Engineer: A methionine sits on a loop of our target, a DUF1310 family protein from Listeria booriae, offering a greasy side chain at an otherwise largely polar site. We start from a 63-residue minibinder.

Target: MKYKMDQQKLQDDMVKVVKANEHLVEDDLKQDDKYDRIKSVSIEYNSIMKSPMGGLLFQGYVNDDPSLTFNAGFQKYQDEIETSNVAPKEKLDEFL

Starting binder: GLTFSNLATILRVLFLLKQLSDGKISELFVVTADGEEIRVNSFREVYRAYKANGRKLEIRPRN

This is the structural model for those sequences.
Amino acid sequence: MKYKMDQQKLQDDMVKVVKANEHLVEDDLKQDDKYDRIKSVSIEYNSIMKSPMGGLLFQGYVNDDPSLTFNAGFQKYQDEIETSNVAPKEKLDEFL
Amino acid sequence: GLTFSNLATILRVLFLLKQLSDGKISELFVVTADGEEIRVNSFREVYRAYKANGRKLEIRPRN
């Protein structure tokens, strides 16, 4: 029980970090959204994992459409959180 | 070529960008199908070059 609760605590902590910073993902995506086609961004919180490179990796989708997916990540740089990567998958890329 | 649907590809790009930031490599390029080199300094620039190259990634560090 304690081991399982510790893993849930770790997952909850990662979700808190992603929720607090998900606006950075939207900002990054919108830099290439020249026709303003992105109306909302959703993070798949169950996809959040620790990156071997020392940050967080996760997936999401736009416009409440799980087929319009992207890969994303956060890293800490000089004590601030920033996106390490935002990469639309092919269908999202074609949509934009 | 590599694609960004693959987690290993994302991690390789992140690793090379860190080496660039740490000064372990001087420059990083995306190579087009025509053999031209596009200098890149961020994940977004890598991603844009990848898209412009038909969604194929060939990435080349330079010391």

How do they meet?

Analyst: Every structure and binding outcome here is computed, not measured. The binder's first helix lies against that methionine, M53, and target strand residues S84 and N85. Its second helix reaches the target's A87, P88 and acidic D28, D32 and D93.

Engineer: Taking that design as the current lead, where does the binder replacement F15M stand in predicted binding?

Analyst: Level, so the lead stays. Both side chains at this first-helix position rest against target M53, suggesting that the contact doesn't require a ring.

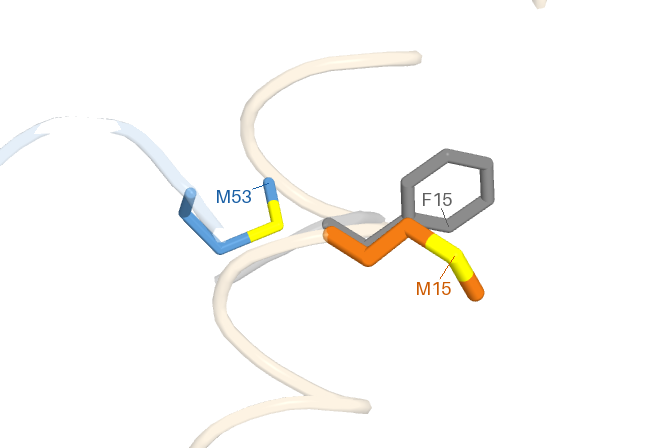
F15M beside target M53, with the old side chain gray, the new one orange and target residues blue. The close-ups each come from a single predicted structure, whose polar contacts are dashed; a bond that most other predictions lack is treated as absent in the text.

Engineer: What is the expected outcome of L14K+K18R, in the same helix?

Analyst: Likely impaired. L14 lies against target S84 and N85, and lysine hydrogen-bonds to both. R18 keeps the M53 contact and adds a bond to its backbone. Partly burying a charge at 14 may cost more than these bonds repay, but neither replacement is isolated.

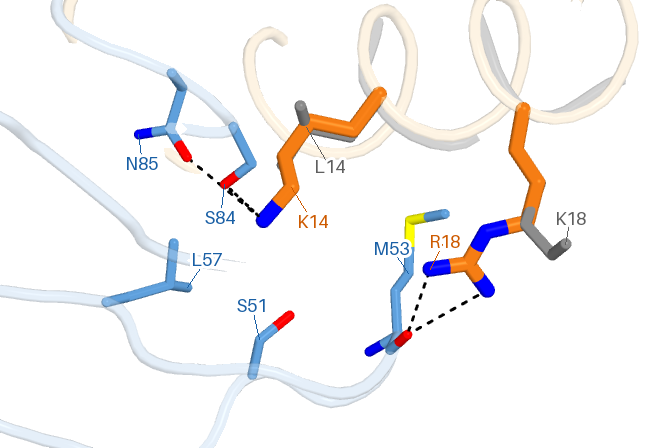
L14K+K18R near target M53, S84 and N85.

Engineer: Is L14V+Y47V predicted to help or harm?

Analyst: To harm. V14 still meets target S84 and N85. On the second helix, Y47 lies along target A87, P88 and D93, hydrogen-bonding to D93 and the P88 backbone, whereas valine only grazes V86 and A87. That loss is the likelier cause, though both positions change.

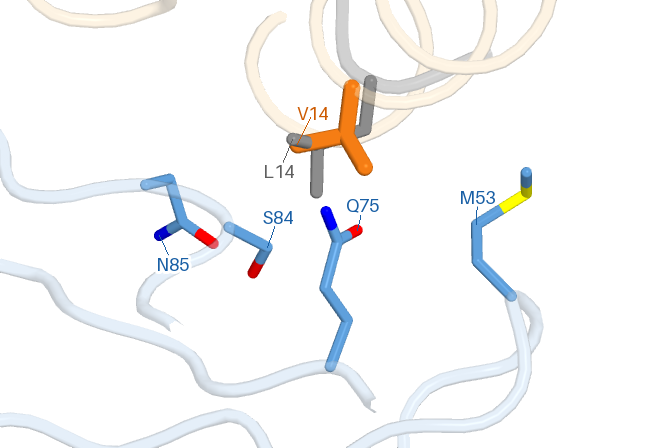
L14V among target M53, Q75, S84 and N85.

Engineer: Up, down or flat: predicted binding after F43N?

Analyst: Sharply down. The second-helix ring covers target N85 and A87, while asparagine meets S84 and N85. New contacts from binder F4 and S5 don't compensate, so this strand seems to want a broad nonpolar cover.

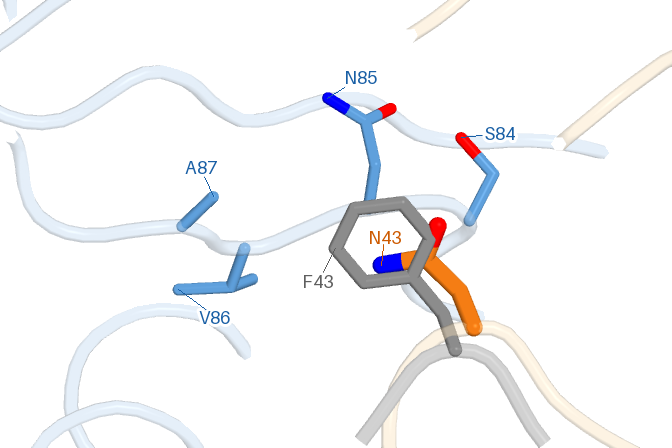
F43N against target S84, N85, V86 and A87.

Engineer: What does L14F+Y47D do to the modelled strength of the complex?

Analyst: It weakens it greatly. No reliable binding arrangement emerges, so there are no new contacts to read. Phenylalanine might crowd the strand, or aspartate might be repelled by the target's acids.

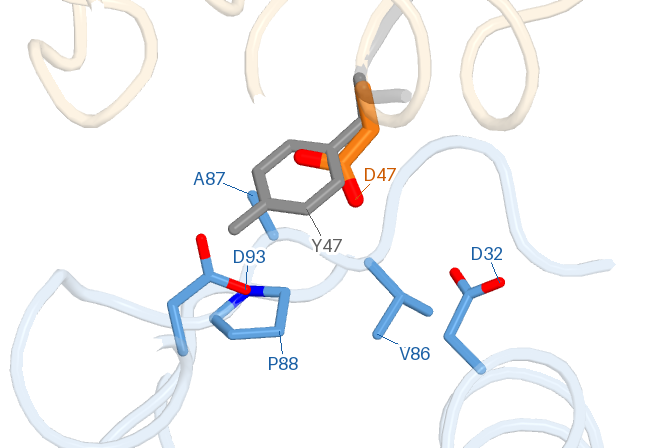
Y47D laid onto the earlier design's pose, near target D32, P88 and D93.

Engineer: Is I10S a predicted improvement?

Analyst: No, a step backward. I10, on the first helix, nestles against target N71 and N85, while serine just brushes N85 and A87. It probably leaves that space underfilled.

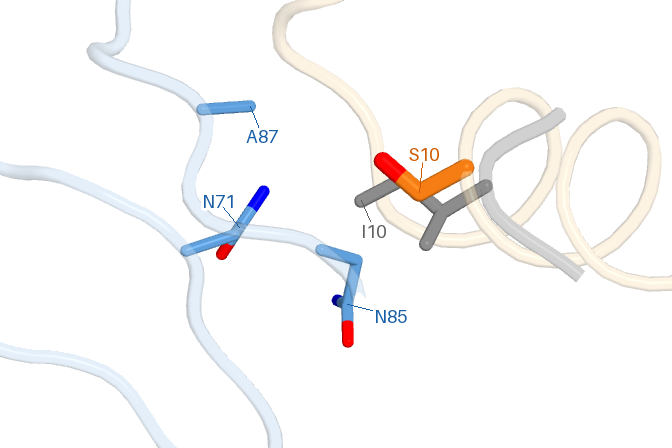
I10S near target N71, N85 and A87.

Engineer: Where do the predictions place Y47E relative to the current lead?

Analyst: Behind it. Tyrosine's packing and both hydrogen bonds disappear, and glutamate lands near target D32. Like-charge repulsion plausibly compounds the loss.

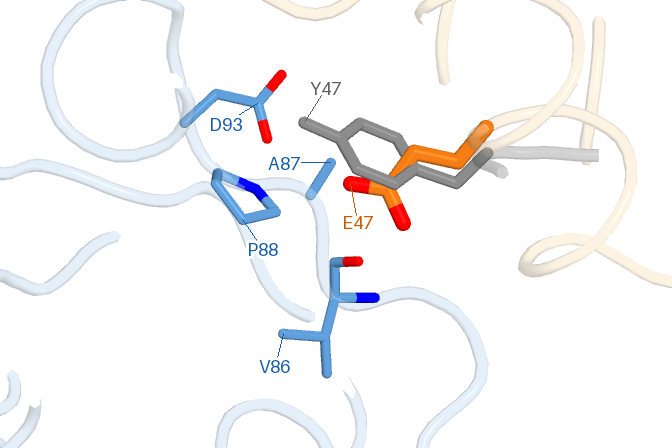
Y47E near target V86, A87, P88 and D93.

Engineer: Give me the expected outcome of R44A.

Analyst: Likely impaired. From the second helix, R44 forms a salt bridge with target D28 and a hydrogen bond to Q31. Alanine makes no lasting contact, which suggests that reach and charge matter here.

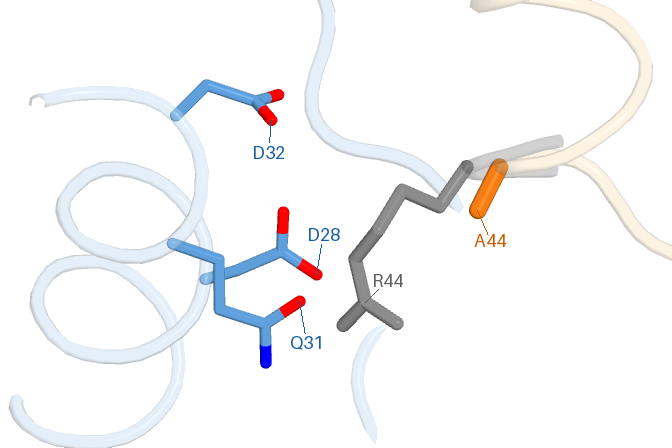
R44A facing target D28, Q31 and D32.

Engineer: Is F43D+Y47W harmful or helpful in the model?

Analyst: Very harmful, and the binder has no dependable placement. Losing the ring over target N85 and A87 fits the F43N result, but tryptophan's share can't be judged.

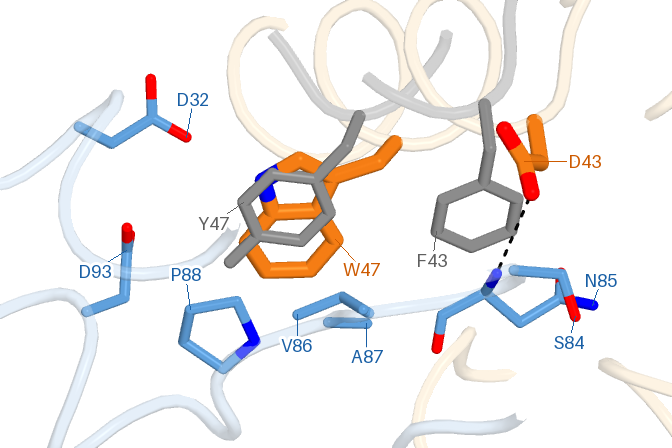
F43D+Y47W near target D32, N85, A87, P88 and D93.

Engineer: Does computed binding go up, down or stay flat with L14H?

Analyst: Down. Histidine keeps target S84, touches M53 and hydrogen-bonds to Q75, but gives up N85. A rigid polar ring may fit this spot less well than leucine, despite the added bond.

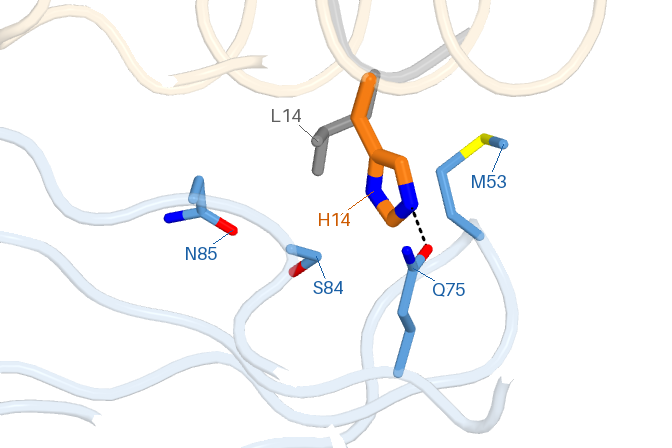
L14H among target M53, Q75, S84 and N85.

Engineer: What is S21R predicted to do to the complex?

Analyst: Strengthen it, and this mutant becomes the current lead. The first-helix serine has no stable partner. Arginine is long enough to lie against target Y77 and form a salt bridge with E82, apparently extending the interface.

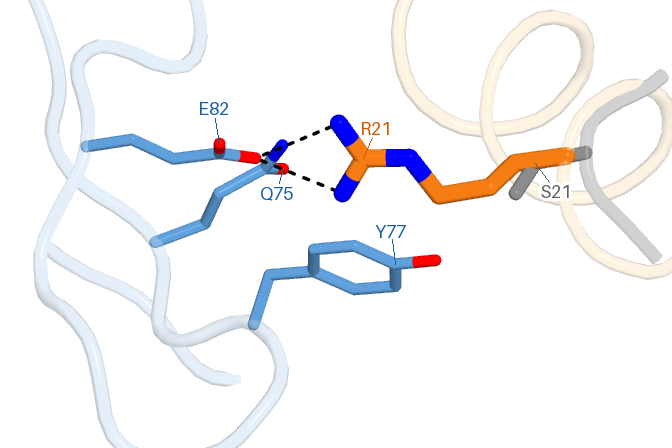
S21R near target Q75, Y77 and E82.

Engineer: With R21 carried forward, is R48I+R55A expected to improve binding?

Analyst: No, it's a setback. R48 on the second helix pairs with target D32, and R55 on the following loop pairs with D93. Neither new residue holds a contact, and binder R44 also loses D28. The missing salt bridges probably explain it, in unknown proportions.

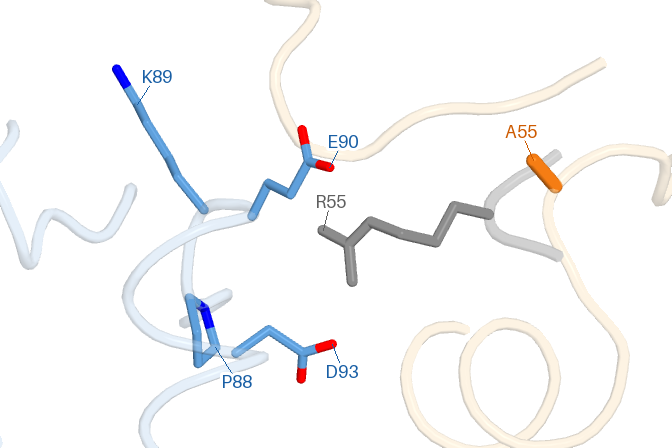
R55A near target P88, K89, E90 and D93.

Engineer: Where does L11K stand in predicted binding?

Analyst: Behind the current lead. Lysine keeps this first-helix position's contact with target P52 and adds L57. Both are nonpolar, so they likely make poor neighbors for a charge.

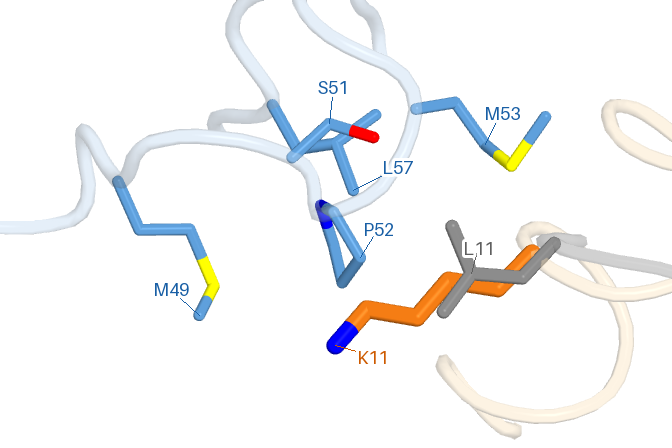
L11K near target P52, M53 and L57.

Engineer: What outcome should we expect from I10F+K51Q?

Analyst: Likely much impaired. F10 keeps target N71 and adds A72, N85 and A87, but binder L11 loses P52 and L14 loses S84, as though the ring displaces the helix. On the second helix, Q51 gives up lysine's salt bridge to target D93. Either could be responsible.

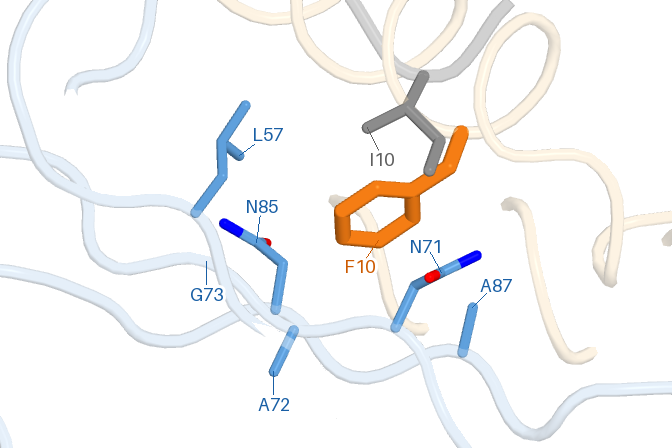
I10F among target N71, A72, N85 and A87.

Engineer: Would L14M+R44E help or harm predicted binding?

Analyst: Harm it badly. M14 trades target S84 and N85 for L57 and Q75. E44 forfeits arginine's salt bridges, in this lead to both D28 and D32, and scarcely reaches Q31. The charge reversal is a natural suspect, but this pair can't establish that.

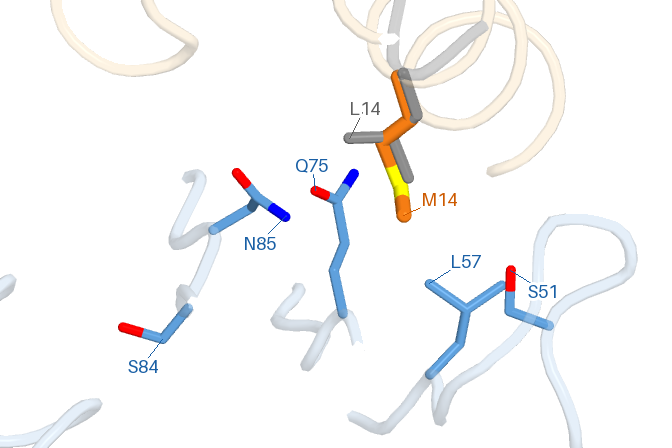
L14M near target L57, Q75, S84 and N85.

Engineer: And R44E alone: up, down or flat in the predictions?

Analyst: Down, though less steeply than the pair. Glutamate sits near target D28, putting likely repulsion in place of a salt bridge. The comparison suggests that M14 adds to the damage in that setting.

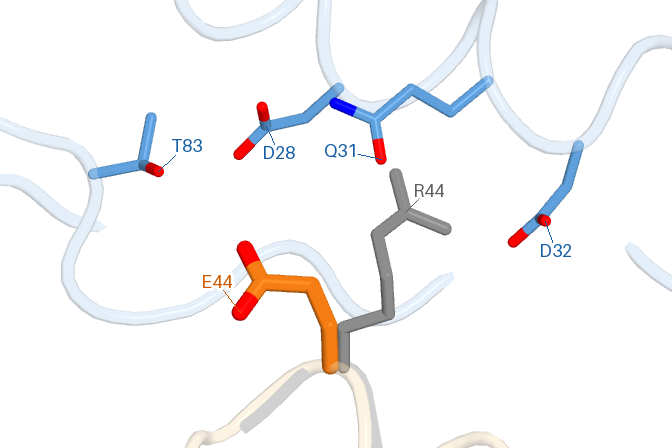
R44E facing target D28, Q31 and D32.

Engineer: What does L14M+Y47R do to the computed strength of the complex?

Analyst: It strengthens it, and both replacements join R21 in the current lead. This time M14 keeps target S84 and N85 while adding M53 and L57. R47 gives up tyrosine's hydrogen bonds but stays against P88, bonds to the V86 backbone and forms salt bridges with D28 and D32. A positive charge plausibly suits that acidic pair, though neither replacement earns the credit alone.

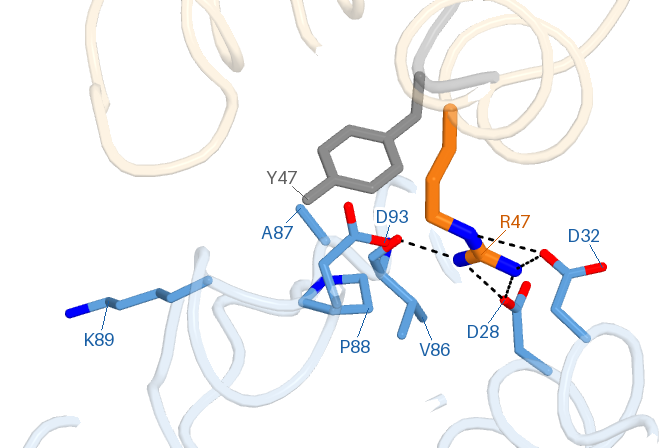
Y47R among target D28, D32, V86, P88 and D93.

Engineer: Does Y50R improve on that lead in the model?

Analyst: No, it's a large step backward. Neither residue at this second-helix position holds a target contact, so direct contacts don't explain it. Binder F4 loses its backbone bond to target N71 and M14 loses S84, hinting that tyrosine may support the binder's own shape.

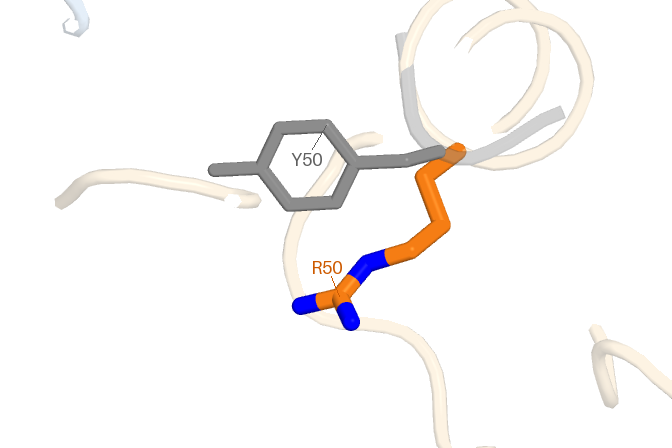
Y50R, with no target residue close enough to be drawn.

Engineer: Where is R44Q+R47Y predicted to stand?

Analyst: Far behind the current lead. Q44 touches target D28 without a salt bridge. The restored tyrosine hydrogen-bonds to D93, but arginine's bridges to D28 and D32 are gone. Removing two positive charges from that patch probably hurts, although their effects aren't separated.

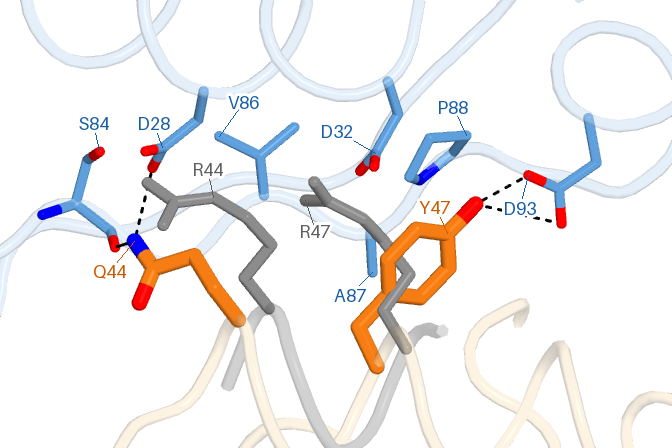
R44Q+R47Y near target D28, D32, P88 and D93.

Engineer: Which design is best overall?

Analyst: The one carrying L14M+S21R+Y47R. It is predicted to bind far better than the start, with a confidently modelled interface.

Final binder: GLTFSNLATILRVMFLLKQLRDGKISELFVVTADGEEIRVNSFREVRRAYKANGRKLEIRPRN

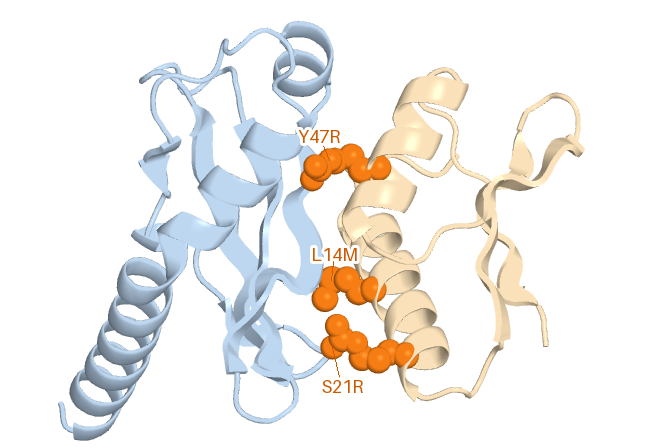
The whole final complex, with the target pale blue, the binder pale orange and side chains that differ from the start as orange spheres.

Engineer: What does this target want from a binder?

Analyst: The predictions favor a nonpolar center bordered by long, positive side chains. In the center, binder F43 covers target N85 to A87, I10 fills the space by N71, and L11 meets P52. Position 15 can be phenylalanine or methionine against M53. Position 14 favors leucine, or methionine when accompanied by R47.

Around that center, binder R21 reaches target E82, and R44, R47 and R48 engage D28 and D32. K51 and R55 pair with D93, although the evidence for 48, 51 and 55 comes only from double mutants.

The predictions argue against acids at 44 or 47, small polar residues at 10 or 43, lysine at 11 and histidine at 14. They also favor keeping Y50, even without a steady target contact, and caution against assuming that an extra hydrogen bond makes a better design.